# Side-chain substitutions in a minibinder for a Nocardia YfbM family protein

The starting design was a helical minibinder of 92 residues, modelled against a YfbM family protein from Nocardia, or possibly one domain of it. All structures and binding effects described here were computed, not measured in a laboratory.

Target: MGMVMGFTAITAEEMAVAVVDRETAWELARERHGFGQVYLDKAWDGLRYLMRAGGVGVDLLEDGTLLDDGDWLSVWSVDEVAEAAVALETVPFADLRGWYDPARMNAADVYPEIWESDWALDYLLNYYRDLRSFFLGTAAKQRAALMTLG

Starting design: SRREIRRAGRIFLKFFKKLHKLFRRFGDDEDAARRFIRRRTGSRDAVDFLIALYRFVRDGGDRRDLRRILRLLRRNRDLEREGDRFSRLVRR

Computed backbone of the complex, before any changes:
Amino acid sequence: MGMVMGFTAITAEEMAVAVVDRETAWELARERHGFGQVYLDKAWDGLRYLMRAGGVGVDLLEDGTLLDDGDWLSVWSVDEVAEAAVALETVPFADLRGWYDPARMNAADVYPEIWESDWALDYLLNYYRDLRSFFLGTAAKQRAALMTLG
Amino acid sequence: SRREIRRAGRIFLKFFKKLHKLFRRFGDDEDAARRFIRRRTGSRDAVDFLIALYRFVRDGGDRRDLRRILRLLRRNRDLEREGDRFSRLVRR
Repeated sequence: MGMVMGFTAITAEEMAVAVVDRETAWELARERHGFGQVYLDKAWDGLRYLMRAGGVGVDLLEDGTLLDDGDWLSVWSVDEVAEAAVALETVPFADLRGWYDPARMNAADVYPEIWESDWALDYLLNYYRDLRSFFLGTAAKQRAALMTLG
Repeated sequence: SRREIRRAGRIFLKFFKKLHKLFRRFGDDEDAARRFIRRRTGSRDAVDFLIALYRFVRDGGDRRDLRRILRLLRRNRDLEREGDRFSRLVRR
């Protein structure tokens, strides 16, 4: 229940197919076991808020390219992954945590509005680490990525 | 076009973020959700859009519900204004 975000590393060849064949794109995103994937659960909007406030030049939702059928599936090119990896590499969570402000985040409708909970900051920390690891690893292998939200 | 899809997606996400808690409170009672929505909007198209959003929340993010929402938003550019009005009325 709820909207969860994930990224899946794909090869440039897989990207070329995914951008013209949405069924293949969904298959790659959902059935790719054992390859680079990151699951962000419901943390994605909280991370977007902190990254924007802290000047990380990556927007998990707005970056990349949405596919035409209106599904929440985005493709990130090899170059976009590499750029995101550089941005994420330079900013540890310690530099972002000062922007964590539950009252402001809830007032801004940051999904899922859990930010006054004692555990929510550690929740964001853990997923930010996973996000950085995914992008650094994917960029190191010169791969593209698919993003799903749903 | 790609720009139209992005716009519809941004509008959908805005209203999902504003309304998901409200719509969860109706659970499976679509009739109650529909009555609540109808009392607070005068537009049939806005009712259709907001009911589609309620169903998306109820169904746990079903792709068919999302496709319907995005299609409605692309067809009728007034829905953002109607949704903004509804959101202001319901006091989050």

Helix 1 of the binder made most of the contacts. Its central F12, L13 and F16 packed against a patch formed by target M3, W44, L61, W72 and Y111. On either side, basic residues paired with target E62, D45, D109 and E113. Helices 3 and 4 and the C-terminus added peripheral contacts.

Each variant was compared with the parent sequence, meaning the best design at that point.

## 1. F12Y

The verdict on F12Y was a predicted loss of binding. Binder F12 had packed against target M3 and W72, but the variant could not be placed reliably. Tyrosine adds only a hydroxyl group, which may have been hard to accommodate in these nonpolar surroundings.

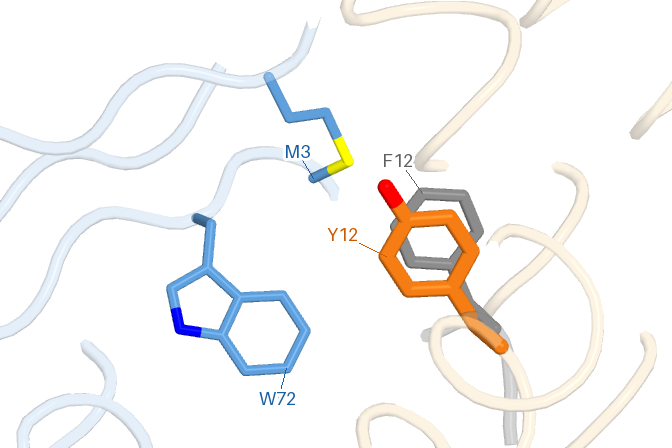
F12Y beside target M3 and W72, with the old side chain gray, the new one orange and target residues blue. Throughout, dashed lines are the polar contacts of just the one model drawn; the discussion ignores those that don't recur across predictions.

## 2. R92L

The R92L variant's modelled hold on the target was looser than the parent's. The binder's terminal arginine had formed a salt bridge with target D109, which leucine cannot make. That loss may have mattered, although the variant's position was too uncertain to inspect.

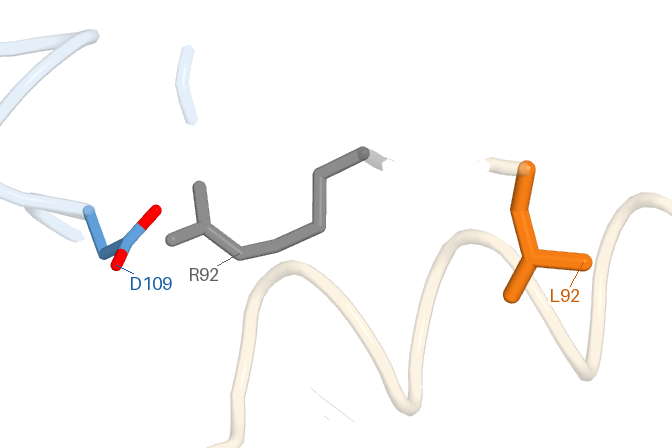
R92L near target D109, with the variant laid onto the parent's pose.

## 3. R63Y

Introduced into helix 4, R63Y weakened predicted binding. Binder R63 had rested against target W26, close to the like-charged target R30. Tyrosine could have relieved that repulsion, yet no dependable binding mode emerged. The contacts did not explain the result.

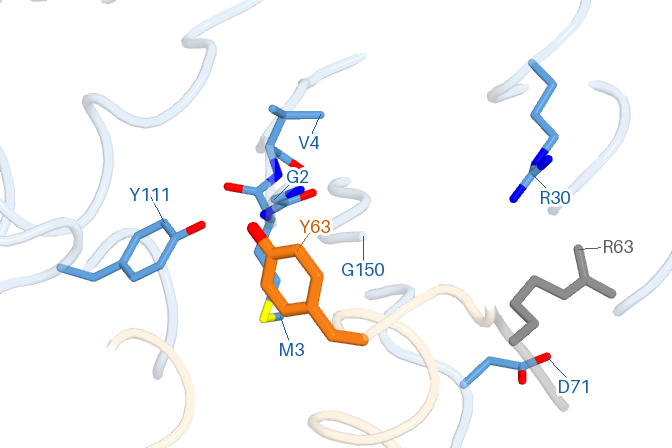
R63Y near target M3, R30, D71 and Y111, with the variant laid onto the parent's pose.

## 4. F16S and K17Y

With F16S and K17Y together, predicted affinity fell. In helix 1, F16 had packed against target M3 and Y111, while K17 had paired with target D45 and touched D109. The variant gave up both a nonpolar ring and a charge, and its placement was uncertain. Neither substitution could be blamed individually.

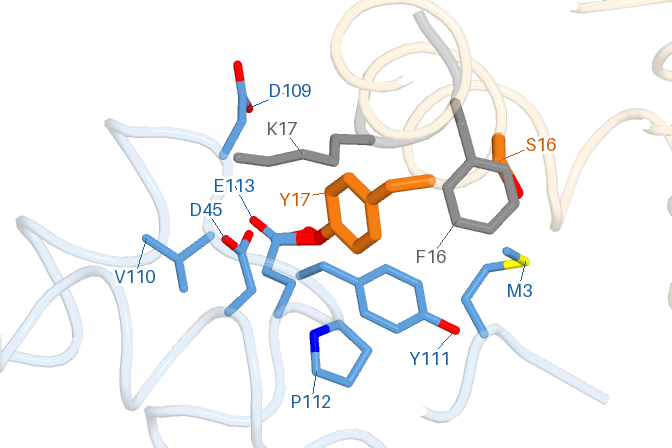
F16S and K17Y among target M3, D45, D109 and Y111.

## 5. F16I

F16I was computed to be a loss. Isoleucine kept the position hydrophobic, but the model no longer settled on a convincing complex. A shorter, β-branched side chain probably could not replace the ring between target M3 and Y111.

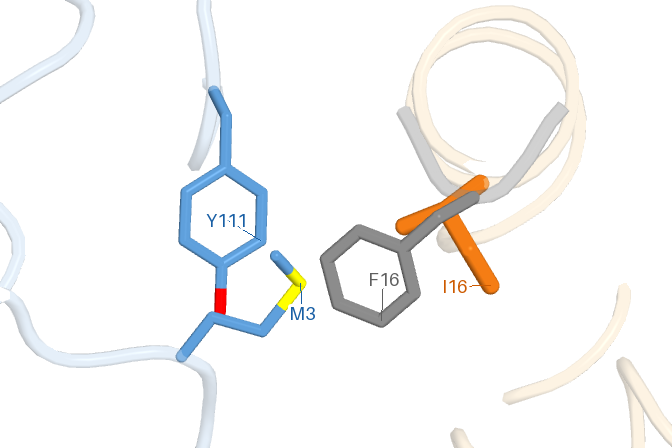
F16I beside target M3 and Y111.

## 6. G9K

The G9K variant's predicted hold was far firmer. Glycine, in helix 1, had only grazed target W72. Lysine packed against that ring and donated hydrogen bonds to the backbone of target D68 and D71. Its long chain and terminal amine evidently suited an aromatic surface beside an acidic loop, and replacing glycine may also have steadied the helix.

Binder R67 gained contact with target G70, while the salt bridges from binder R10 and K21 and the packing of I5 were lost. G9K was carried into the parent sequence.

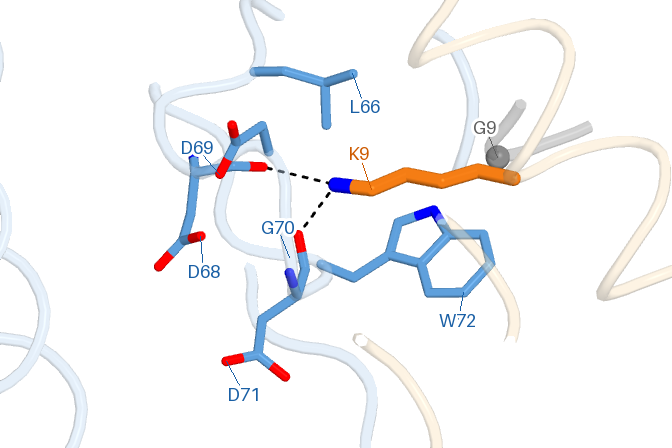
G9K beside target D68, D71 and W72.

## 7. K9R and H20F

Together, K9R and H20F left predicted binding about the same. Binder R9 packed against target L66 and W72 but lacked lysine's backbone hydrogen bonds. Binder F20 kept histidine's packing on target Y111 and P112, and touched E113 instead of hydrogen bonding to it. Binder K21 regained its salt bridge, while L13 lost packing. Opposing effects could have cancelled, and neither substitution was kept.

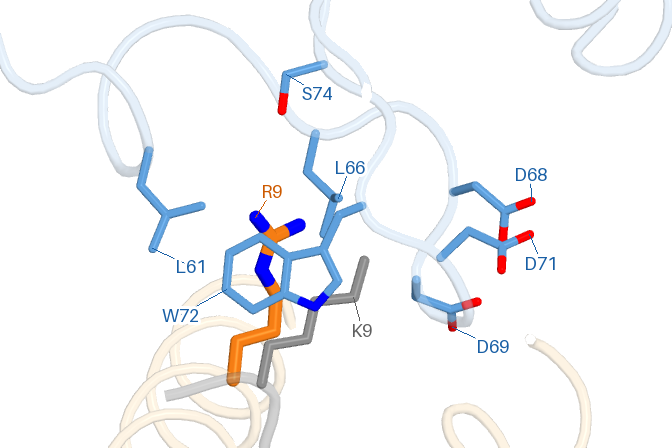
K9R among target L66, D68, D71 and W72.

## 8. R2W

For R2W, predicted affinity rose. Near the start of helix 1, arginine had made a hydrogen bond to the backbone of target L66. Tryptophan instead lay along target L66, L67, D68 and D69, suggesting that broad coverage of this loop was worth more than the polar contact. Binder R10 also recovered its salt bridge to target E62, although R67 lost contacts. R2W joined G9K in the parent sequence.

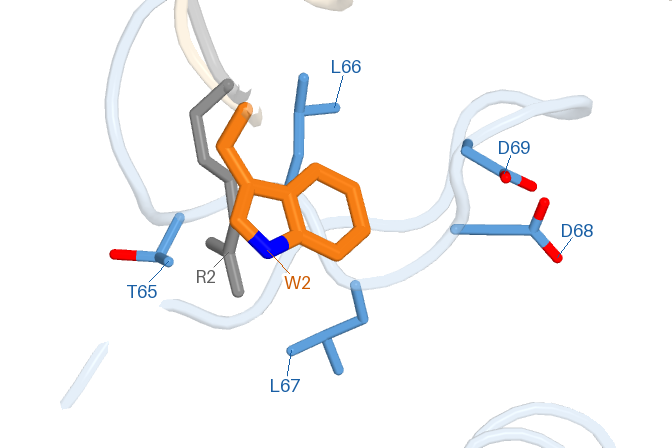
R2W along the target loop from T65 to D69.

## 9. D45E

The computed verdict on binder D45E was neutral. This helix 3 position made no lasting target contact as either acid, so an extra methylene group had little to alter. The parent sequence was retained.

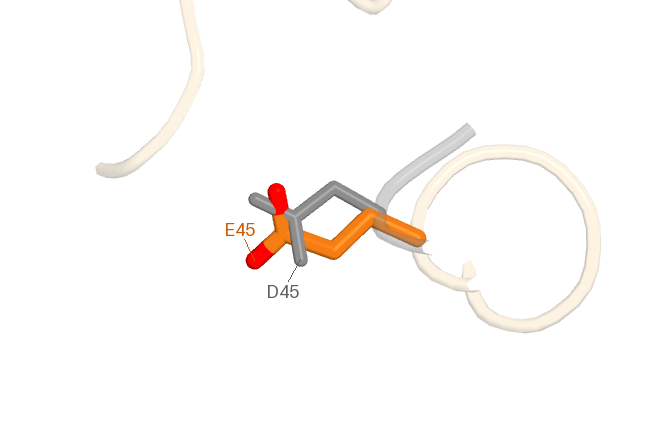
Binder D45E, with no target residue close enough to draw.

## 10. W2D

The W2D variant's modelled grip was looser. Aspartate kept none of tryptophan's packing along the target loop, and binder R10 lost its salt bridge. The small side chain offered little surface, and its charge was probably unwelcome near target D68 and D69.

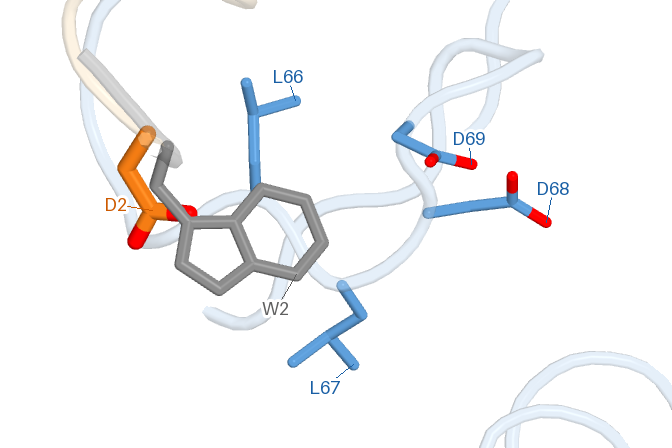
W2D beside target L66, L67, D68 and D69.

## 11. F16E

Engineered into the parent sequence, F16E greatly weakened predicted binding, leaving no trustworthy pose. Glutamate replaced the ring that had contacted target M3 and Y111. Burying a carboxylate there would presumably add a desolvation cost to the lost packing.

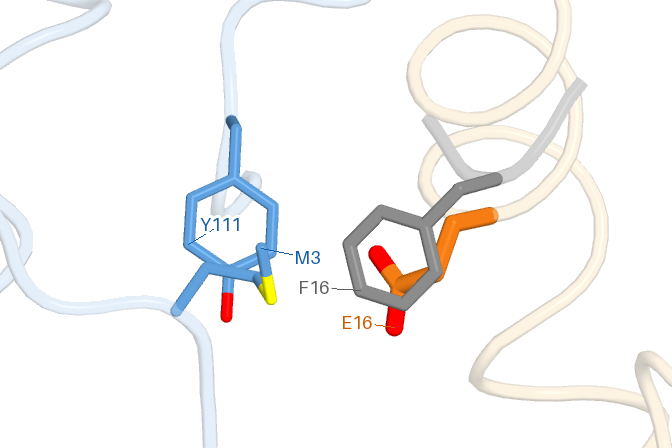
F16E beside target M3 and Y111.

## 12. K9N

For K9N, predicted affinity fell sharply. Asparagine still touched target W72, but lost lysine's packing on target L66 and its hydrogen bonds to the backbone of D68, G70 and D71. Binder R6, F12 and L13 also lost packing, though R67 gained contacts. A short, neutral amide apparently could not do the work of a long, basic side chain.

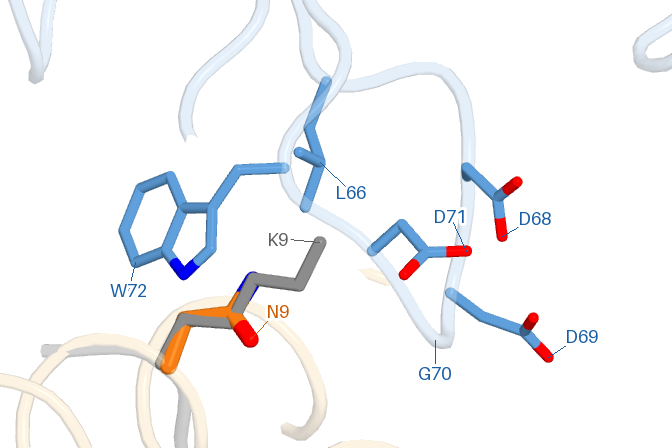
K9N beside target W72 and the loop from D68 to D71.

## 13. A8I and L19N

A8I and L19N together gave a predicted gain. Neither helix 1 position contacted the target consistently, before or after, and binder K21 lost a hydrogen bond to the backbone of target E113. The contacts therefore offered no explanation, though an effect on the binder's own structure was possible. Both substitutions were carried forward, with their separate contributions unknown.

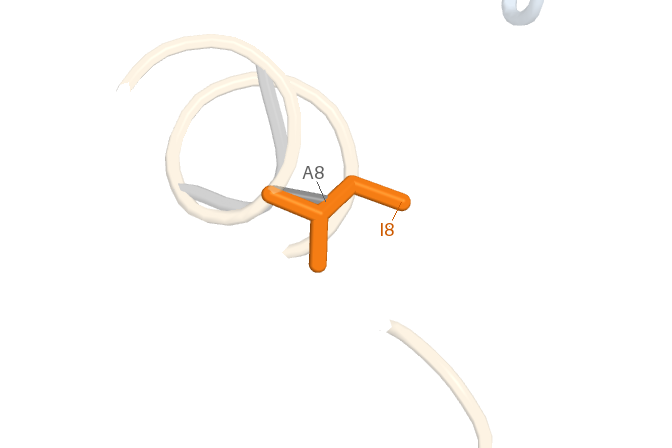
A8I, with no target residue close enough to draw.

## 14. R40Y and L89R

With R40Y and L89R, the modelled hold was neither appreciably firmer nor looser. These positions, in binder helices 2 and 5, formed no persistent target contacts in either design. The pair was not adopted.

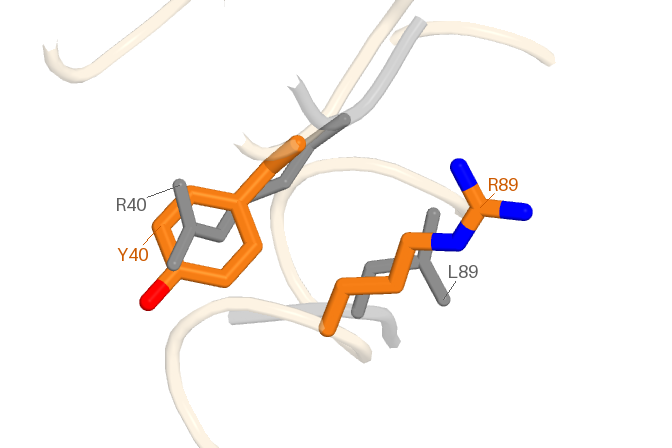
R40Y and L89R, with no target residue close enough to draw.

## 15. L89R

On its own, L89R preserved predicted binding. The arginine again stayed clear of the target, so its charge found no partner there. This suggested that R40Y had also done little in the preceding variant. The parent sequence stood.

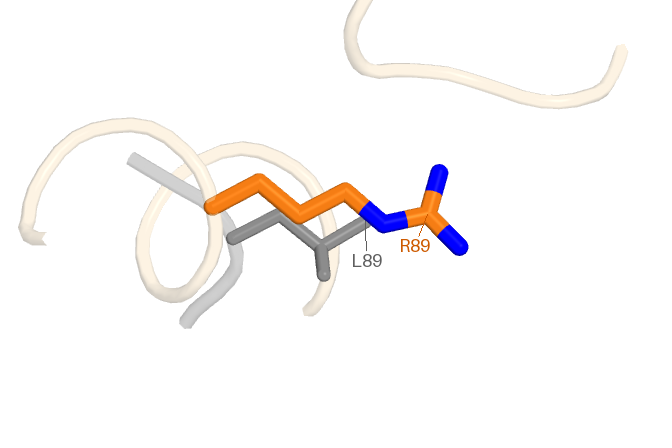
L89R, with no target residue close enough to draw.

## 16. F16L

For F16L, predicted affinity declined. Leucine kept the contact with target M3 but no longer reached Y111. Binder L13 and K17 also lost packing, while K9 gained some against target G70. Together with the isoleucine and glutamate variants, this implied that the site needed phenylalanine's size and flat ring as well as its hydrophobicity.

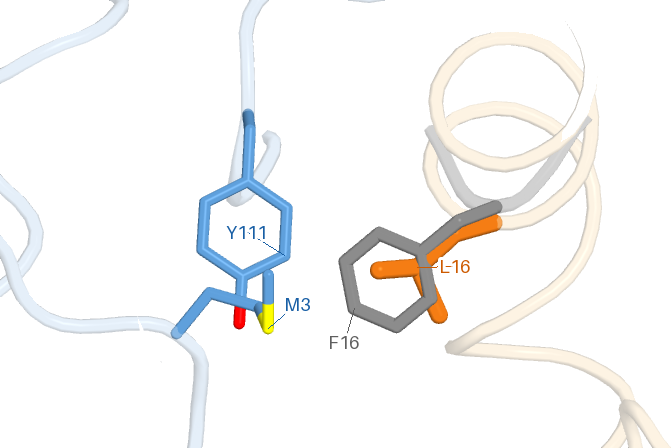
F16L beside target M3 and Y111.

## The final design and what the predictions favored

The best design combined R2W, A8I, G9K and L19N. It was predicted to bind far better than the starting design, with a confidently modelled interface.

Final design: SWREIRRIKRIFLKFFKKNHKLFRRFGDDEDAARRFIRRRTGSRDAVDFLIALYRFVRDGGDRRDLRRILRLLRRNRDLEREGDRFSRLVRR

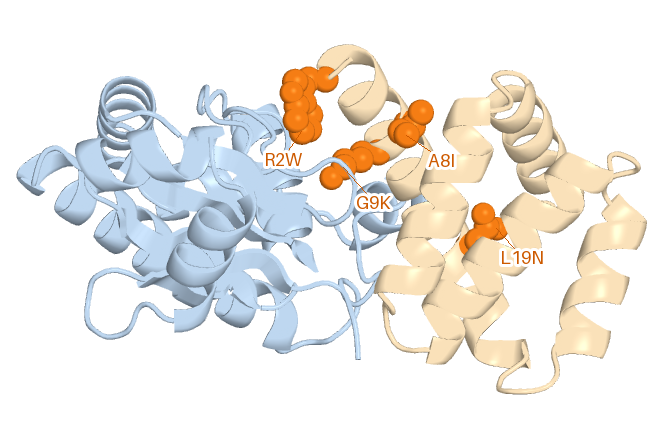
The final complex, with the target pale blue, the binder pale orange and the side chains changed from the start as orange spheres.

The predictions favored a helix with a nonpolar centre and basic flanks. Binder F12, L13 and F16 covered the patch around target M3, with phenylalanine preferred at 12 and 16 over every replacement tried. Binder R6, R10, K17, K18 and K21 paired with target acids, although none was tested alone. At the target's L66–D71 loop, the models favored a broad aromatic side chain at binder position 2 and a long, basic one at position 9, where lysine reached backbone oxygens. Arginine was also preferred at binder positions 63 and 92 in the starting design, though R92 was absent from the final interface.

The changes to avoid, by these predictions, were a hydroxyl on the ring at binder position 12, smaller or charged residues at 16, a short neutral residue at 9, and an acid at 2 facing the target's acidic loop.